# Side-chain chemistry of a minibinder against a prophage protein

The target is a bacterial DNA-binding prophage protein: MGLTKDFRQTVQARAARDPAFRRALFQEAVQTLLQGDIDAGRAAIRDYINATLGFEKLSAALGRPQKSLMRMFGPGGNPTAENLLGVIGVLQVKTGVHLEVRAVADAA

The starting design is a 74-residue minibinder: SDREEVEELERLTREISRNAPDPADRKTAFYARAYLRDFKEHKANGDEELAAETAKYMRLARFYAEEILERLAQ

Predicted structure:
């Protein structure tokens, strides 16, 4: 049964046709990173890149080799904070999603 | 209700994010939360057709989330 495959395919299809969902993906990927889950967050950023501009265009925008960027967000990647945040900055510009940080107090 | 479904999926995704050792499982929680945001945005905008479509994907995400948590409990 291809439940995992079905789920991933629905995410990709939805991202291709729904700008609000693409924004939600990006917001959640960055939120995951901010919560300290760097492995899951990097994987989420990889998925966002693949659903939007792709690594070829990201490579051109950053002036960095495509395979270096793919390794950065692949299994075992360990990008510096500078590199990771630089990619997030370029993704905002190139995909037209501008992230804002809000602090929310714990509910009473 | 929609509120109860949202709250339950939020609980499941939080538990996965805190407890699942496999980053792939934690990424599933990430996808579920993206659908939650999408649903909330469409509801807030009055886009009931898109909200209803998103709810179908939220239910799929919940099914997968429950499988992950069941596996972790074993």

The site is mostly helical. Target Phe7, Val11, Phe21 and Leu25 form a nonpolar patch, bordered by charged residues including Arg14, Arg17, Glu28, Asp37 and Asp47. The binder lays its second helix across this surface, with its third helix alongside. All structures and binding outcomes here come from computation rather than experiment.

Each variant makes one replacement in the binder and is compared with the baseline, meaning the best design so far. A replacement carries forward only when the variant becomes the baseline.

## The central face and its rim

The phenylalanine 30 to lysine variant is predicted to bind far less avidly than the starting baseline. Binder Phe30 rests against target Leu25, Glu28, Ala29 and Ala44, whereas the lysine variant cannot be placed reliably on the target. A plausible inference is that this largely nonpolar surface cannot repay the cost of burying a charge.

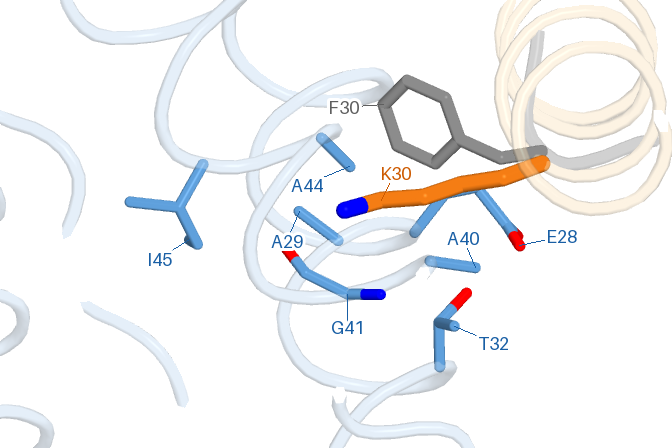
Phenylalanine 30 to lysine is overlaid on the earlier pose, with the old side chain gray, the new one orange, and target residues including Glu28, Ala29 and Ala44 blue. The close-ups each come from a single predicted structure, whose polar contacts are dashed; the description keeps to bonds found in a majority of the models.

For the glutamate 53 to leucine variant, predicted affinity declines. Binder Glu53, on the third helix, forms a salt bridge with target Arg17. Leucine gives no dependable model of the complex, so the cause is uncertain, though a greasy side chain may suit this charged rim poorly.

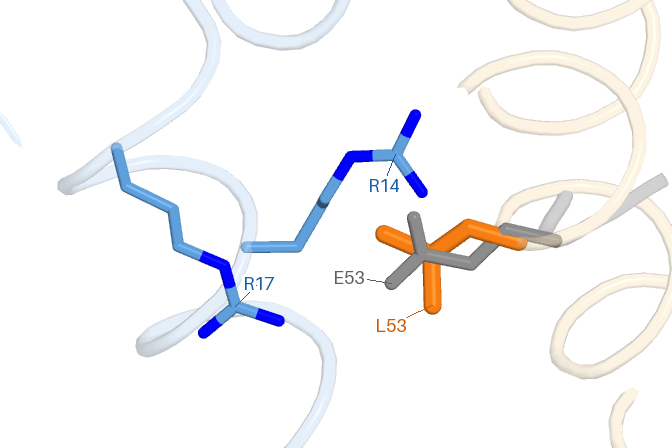
Glutamate 53 to leucine is shown beside target Arg14 and Arg17.

## The beginning of the second helix

Predicted binding after changing lysine 27 to leucine is better than that of the baseline. Binder Lys27 touches target Ala43 and pairs with target Asp47, but also sits near the target's like-charged Arg46. Leucine instead nestles against target Arg8, Ala43 and Ala44. Nonpolar packing and relief from repulsion appear to outweigh the lost salt bridge, and this variant becomes the baseline.

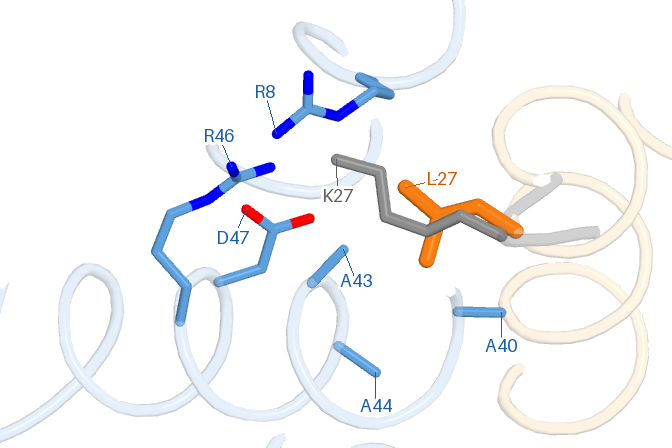
Lysine 27 to leucine is shown with target Arg8, Ala43, Ala44, Arg46 and Asp47.

The expectation is that changing leucine 27 to alanine weakens binding. Alanine gives up leucine's contacts with target Arg8, Ala43 and Ala44 and only grazes target Ala40. Although binder Tyr64 gains a hydrogen bond to the backbone of target Leu3, a lone methyl group seems too small to fill the space at position 27.

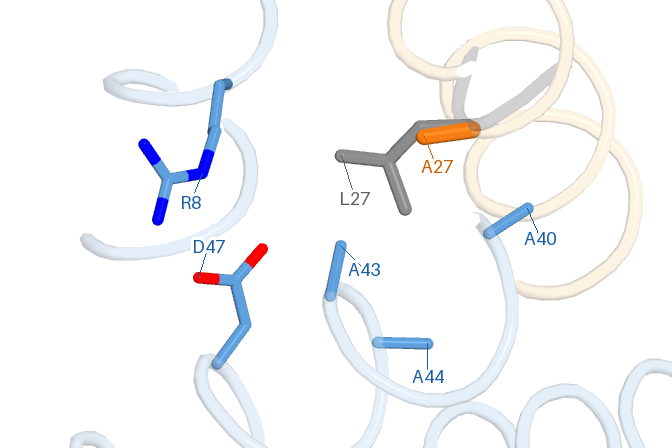
Leucine 27 to alanine appears among target Arg8, Ala40, Ala43 and Ala44.

The proline 23 to threonine variant binds better, according to the prediction. Binder Pro23 contacts only target Asp39, while threonine reaches both Asp39 and Ala40. The broader contact may explain the gain, as may freeing the backbone from proline's ring. Thr23 joins Leu27 in the baseline.

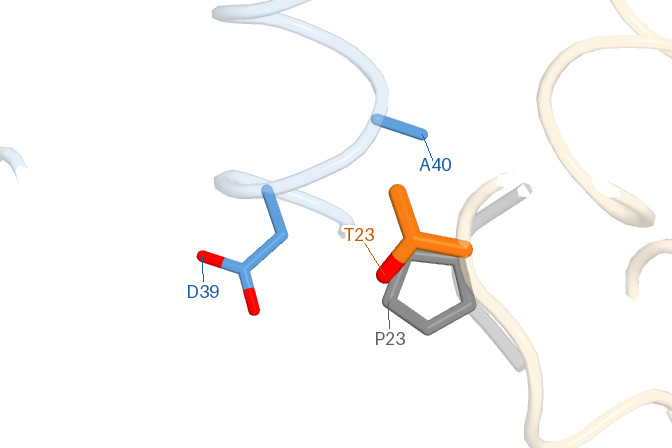
Proline 23 to threonine is drawn against target Asp39 and Ala40.

## Around the polar border

With the change of glutamate 41 to alanine, the modelled complex stays about as stable as before. Binder Glu41, late in the second helix, forms a salt bridge with target Arg23, and alanine makes no lasting contact. Ion pairs at an edge often contribute little because water solvates the separated charges well, which may apply here. The baseline keeps Glu41.

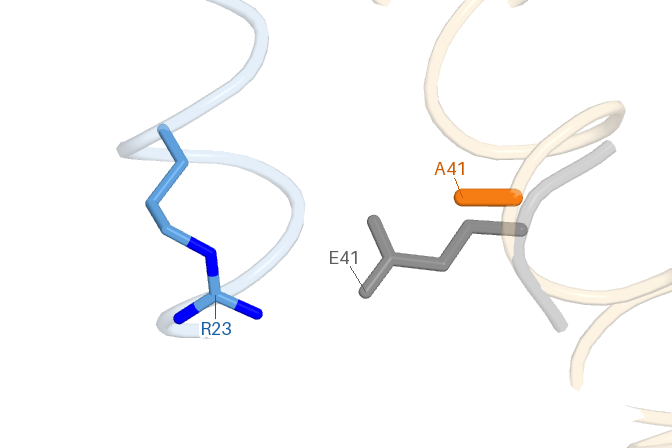
Glutamate 41 to alanine is shown with target Arg23.

The histidine 42 to tryptophan variant is expected to bind less avidly than the baseline. Binder His42 brushes target Arg14, Asp18 and Ala20, while tryptophan settles against Ala20. That firmer contact does not explain the decline, though the bulky ring may be a poor match for its charged neighbours.

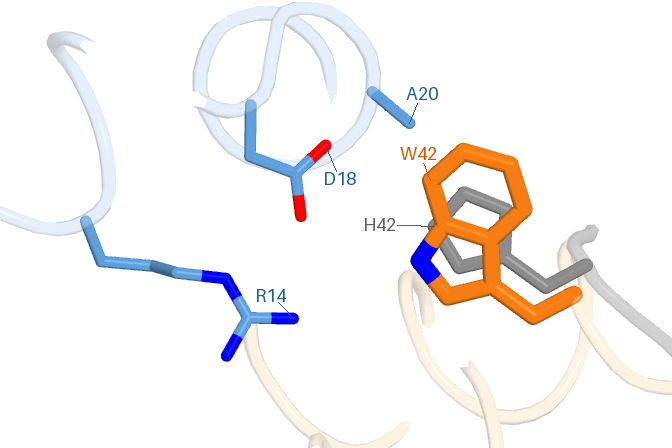
Histidine 42 to tryptophan appears near target Arg14, Asp18 and Ala20.

For the arginine 26 to histidine variant, computed affinity declines sharply. Binder Arg26 forms a salt bridge with Asp37 in a target loop. Histidine hydrogen-bonds to that aspartate and touches target Ala40, but it is shorter and mostly neutral. Elsewhere, binder Arg37 gains a hydrogen bond to target Gln31, and binder Ala34 loses contact with target Ala24. The new hydrogen bonds apparently cannot substitute for the charge pair.

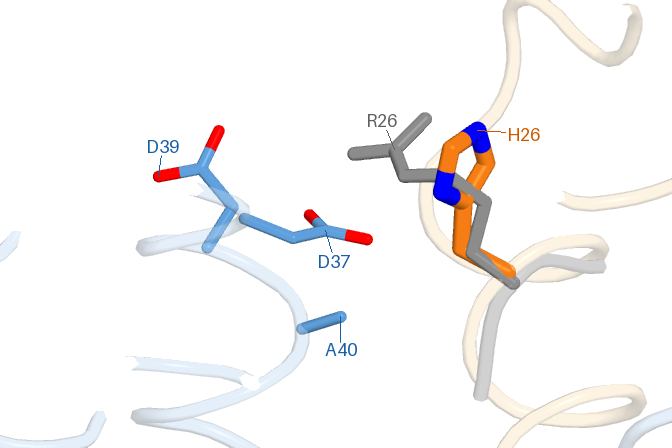
Arginine 26 to histidine is drawn with target Asp37, Asp39 and Ala40.

Modelled binding after changing threonine 54 to glutamate is worse than that of the baseline. Binder Thr54, on the third helix, hydrogen-bonds to target Arg14. Glutamate turns this into a salt bridge but also brings negative charge near target Asp18. Repulsion may outweigh the attraction, since a new charge interacts with all its neighbours.

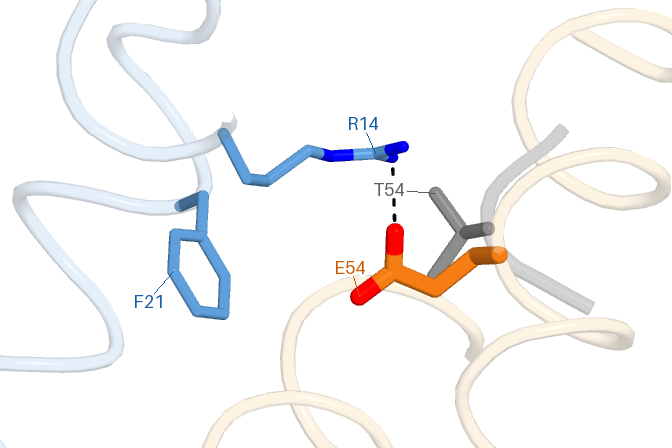
Threonine 54 to glutamate is shown beside target Arg14 and Phe21.

The prediction is that changing isoleucine 68 to histidine weakens binding. Neither side chain, late in the third helix, holds a steady contact with the target, and binder Arg33 even gains a hydrogen bond to target Thr32. The contacts do not explain the loss; an effect on the binder's own fold is possible.

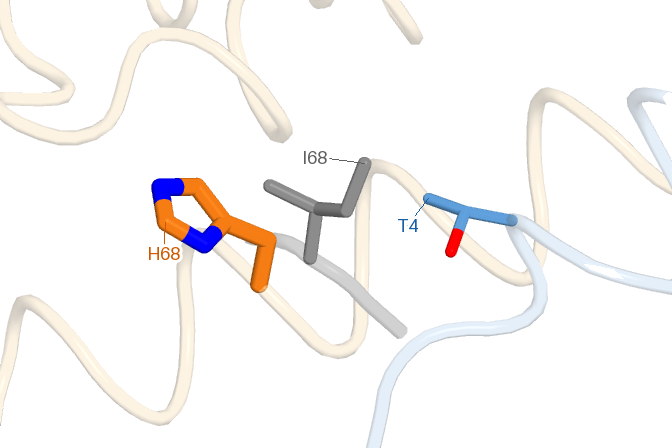
Isoleucine 68 to histidine is drawn with target Thr4.

The aspartate 38 to glycine variant binds worse, by the computed ranking. Binder Asp38 pairs with target Arg14 and leans on target Phe21, despite lying near the target's Asp18. Glycine only skims target Ala24, which binder Ala34 no longer contacts. New hydrogen bonds from binder Tyr31 to target Arg8 and from binder Tyr35 to target Thr10 do not compensate. Both the missing side chain and glycine's tendency to loosen helices could contribute.

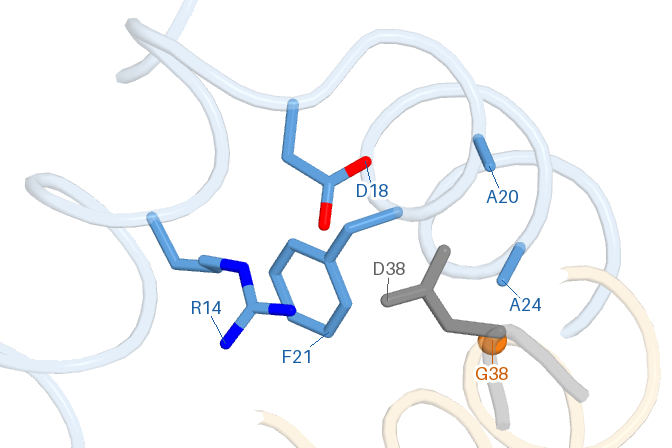
Aspartate 38 to glycine appears among target Arg14, Asp18, Phe21 and Ala24.

## The middle of the second helix

Owing to the change of arginine 33 to histidine, the modelled complex weakens greatly. Binder Arg33 lies along target Glu28 and forms a salt bridge with it. Histidine still touches that glutamate and hydrogen-bonds to it, suggesting that a short, mostly uncharged partner is insufficient here.

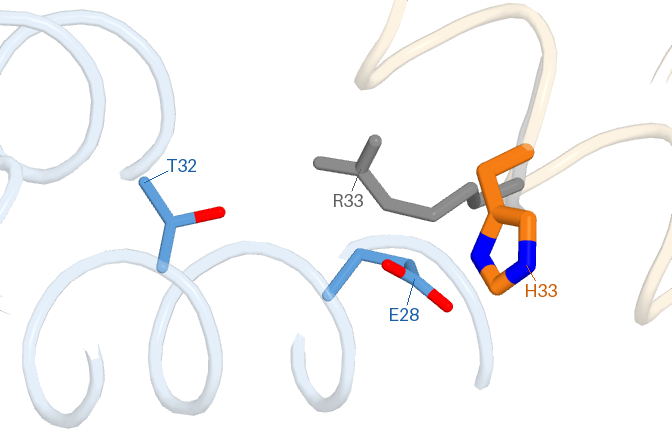
Arginine 33 to histidine is shown with target Glu28 and Thr32.

The tyrosine 35 to phenylalanine variant is predicted to bind more avidly than the baseline. Binder Tyr35 sits against target Phe7, Val11, Arg14 and Phe21, and phenylalanine retains the three nonpolar partners. Removing the hydroxyl plausibly makes the ring easier to bury. Binder Asp38 also gains a hydrogen bond to the backbone of target Phe21, binder His42 one to target Asp18, and binder Glu53 a salt bridge with target Arg14. Phe35 enters the baseline.

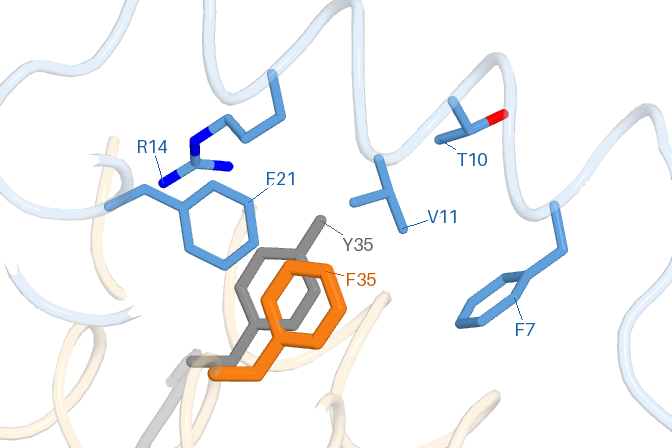
Tyrosine 35 to phenylalanine is drawn against target Phe7, Val11, Arg14 and Phe21.

For the arginine 33 to histidine variant, now made alongside Phe35, predicted affinity again declines steeply. The salt bridge with target Glu28 once more gives way to a hydrogen bond. Seeing this in both backgrounds supports the inference that histidine lacks the charge or reach this position needs.

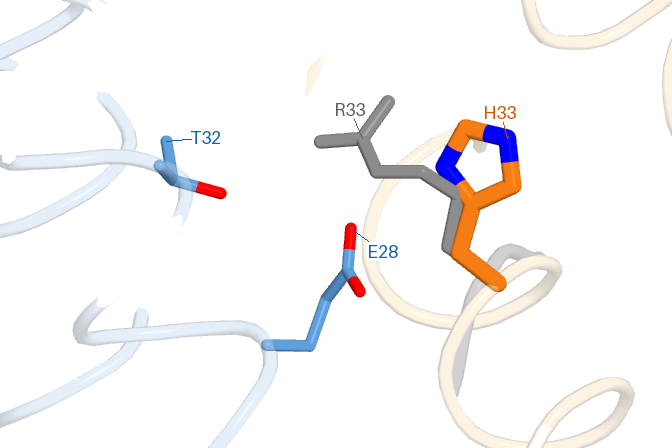
Arginine 33 to histidine appears beside target Glu28 and Thr32.

The expectation is that changing phenylalanine 30 to valine strengthens binding greatly. The ring's contacts with target Leu25, Glu28, Ala29 and Ala44 give way to a smaller footprint on Glu28 and Thr32. Meanwhile, binder Leu27 gains packing against target Arg8, binder Thr28 meets target Phe7, and binder Tyr31 hydrogen-bonds to target Arg8. The three polar contacts that arrived with Phe35 disappear. A compact, uncharged side chain may let the helix seat better without the burial cost inferred for lysine. Val30 is carried forward.

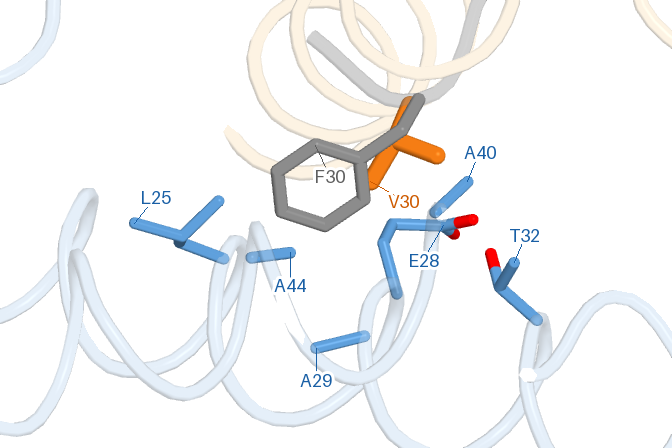
Phenylalanine 30 to valine is shown among target Leu25, Glu28, Ala29, Thr32 and Ala44.

The tyrosine 31 to histidine variant binds about equally well, according to the prediction. Binder Tyr31 contacts target Phe7, Arg8, Val11, Leu25 and Asp47, with hydrogen bonds to Arg8 and Asp47. Histidine preserves packing against the first three and the hydrogen bond to target Asp47, which seems sufficient. The baseline retains tyrosine.

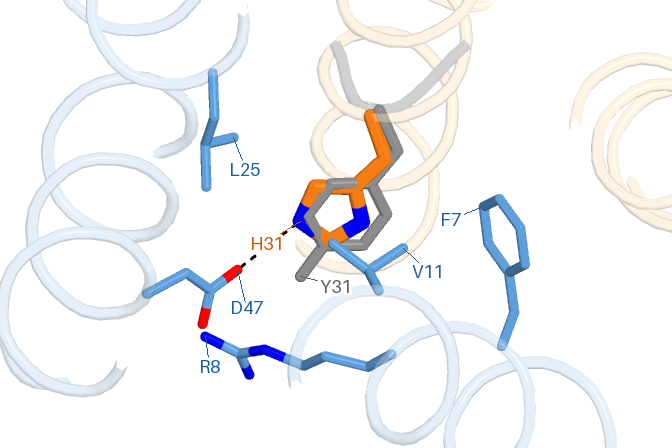
Tyrosine 31 to histidine is drawn with target Phe7, Arg8, Val11, Leu25 and Asp47.

With the change of arginine 33 to lysine, the complex is predicted to hold about as well as before. Lysine still lies against target Glu28, although it shows no salt bridge. Read alongside histidine, this suggests that a long, positive side chain matters more than one exact pairing geometry. Arg33 remains in the baseline.

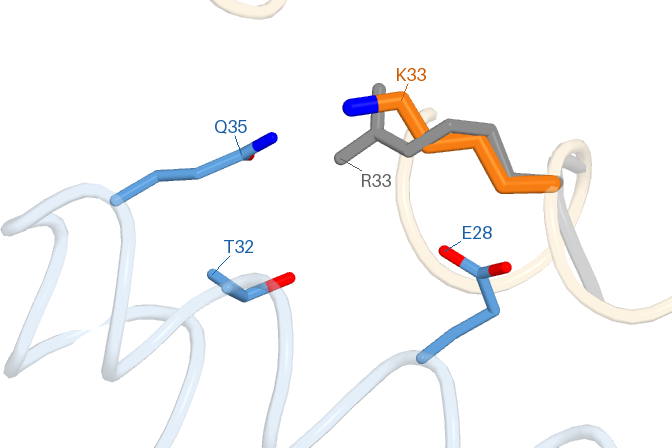
Arginine 33 to lysine appears near target Glu28, Thr32 and Gln35.

## The third helix and the preceding loop

The glutamate 53 to lysine variant is expected to bind about as well as the baseline. The salt bridge with target Arg17 is lost, lysine approaches the like-charged target Arg14, and binder Ala34 loses contact with target Ala24. That these changes cost so little implies the bridge is dispensable, so its loss alone is unlikely to explain the leucine result. The baseline keeps Glu53.

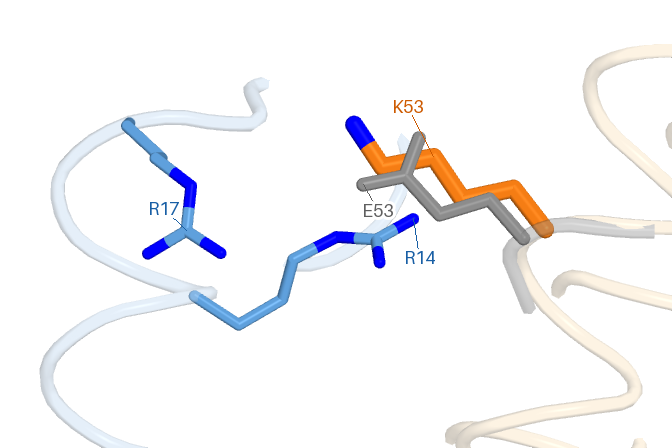
Glutamate 53 to lysine is shown beside target Arg14 and Arg17.

For the aspartate 47 to arginine variant, computed affinity holds steady. The binder's Asp47 lies in a loop, and neither it nor arginine makes a persistent contact with the target. The charge reversal is presumably too remote to matter, and it is not retained.

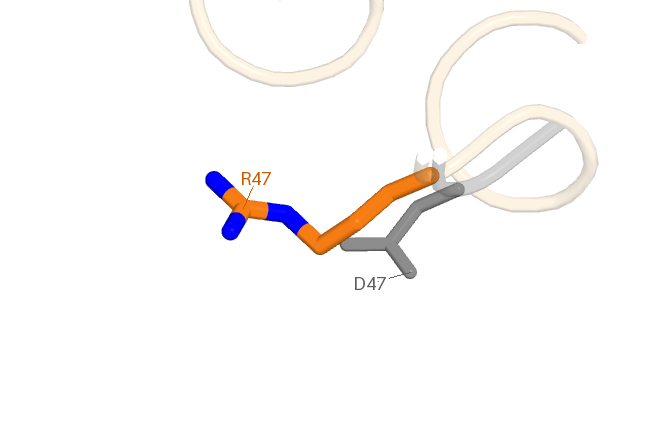
Aspartate 47 to arginine is shown with no target residue close enough to draw.

## The whole interface

The best design combines proline 23 to threonine, lysine 27 to leucine, phenylalanine 30 to valine and tyrosine 35 to phenylalanine. It is predicted to bind far better than the start, with a confidently modelled interface.

Its sequence is: SDREEVEELERLTREISRNAPDTADRLTAVYARAFLRDFKEHKANGDEELAAETAKYMRLARFYAEEILERLAQ

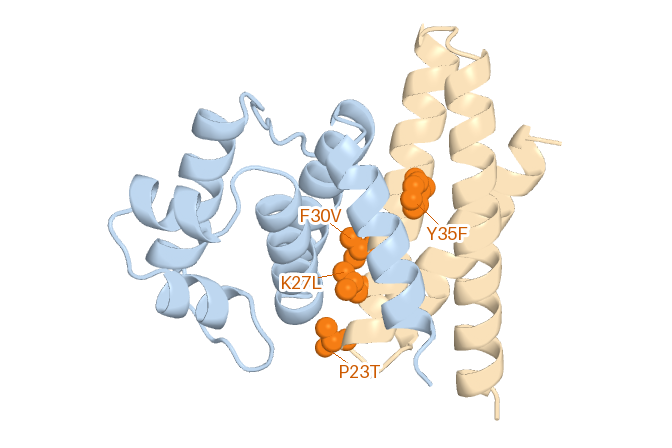
The final complex shows the target in pale blue and the binder in pale orange, with side chains that differ from the start as orange spheres.

The predictions favor a binder whose second helix presents a closely fitted, largely nonpolar face. That means leucine at position 27 against target Ala43 and Ala44, compact valine at 30, and phenylalanine at 35 on target Phe7, Val11 and Phe21. Position 31 accepts either tyrosine or histidine, rings that both pack and hydrogen-bond, while threonine is preferred to proline at 23.

Around this face, they favor arginine at binder position 26 for target Asp37, arginine or lysine at 33 for target Glu28, and aspartate at 38 with threonine at 54 for target Arg14. Binder positions 41 and 47 tolerate the replacements tried, and 53 accepts either charge.

The predicted liabilities in the binder are lysine at 30, histidine at 26 or 33, too little side chain at 27 or 38, and glutamate at 54 near target Asp18. Tryptophan at 42 and leucine at 53 are also best avoided on the charged rim, and binder Ile68 is preferred to histidine even though it makes no steady contact with the target.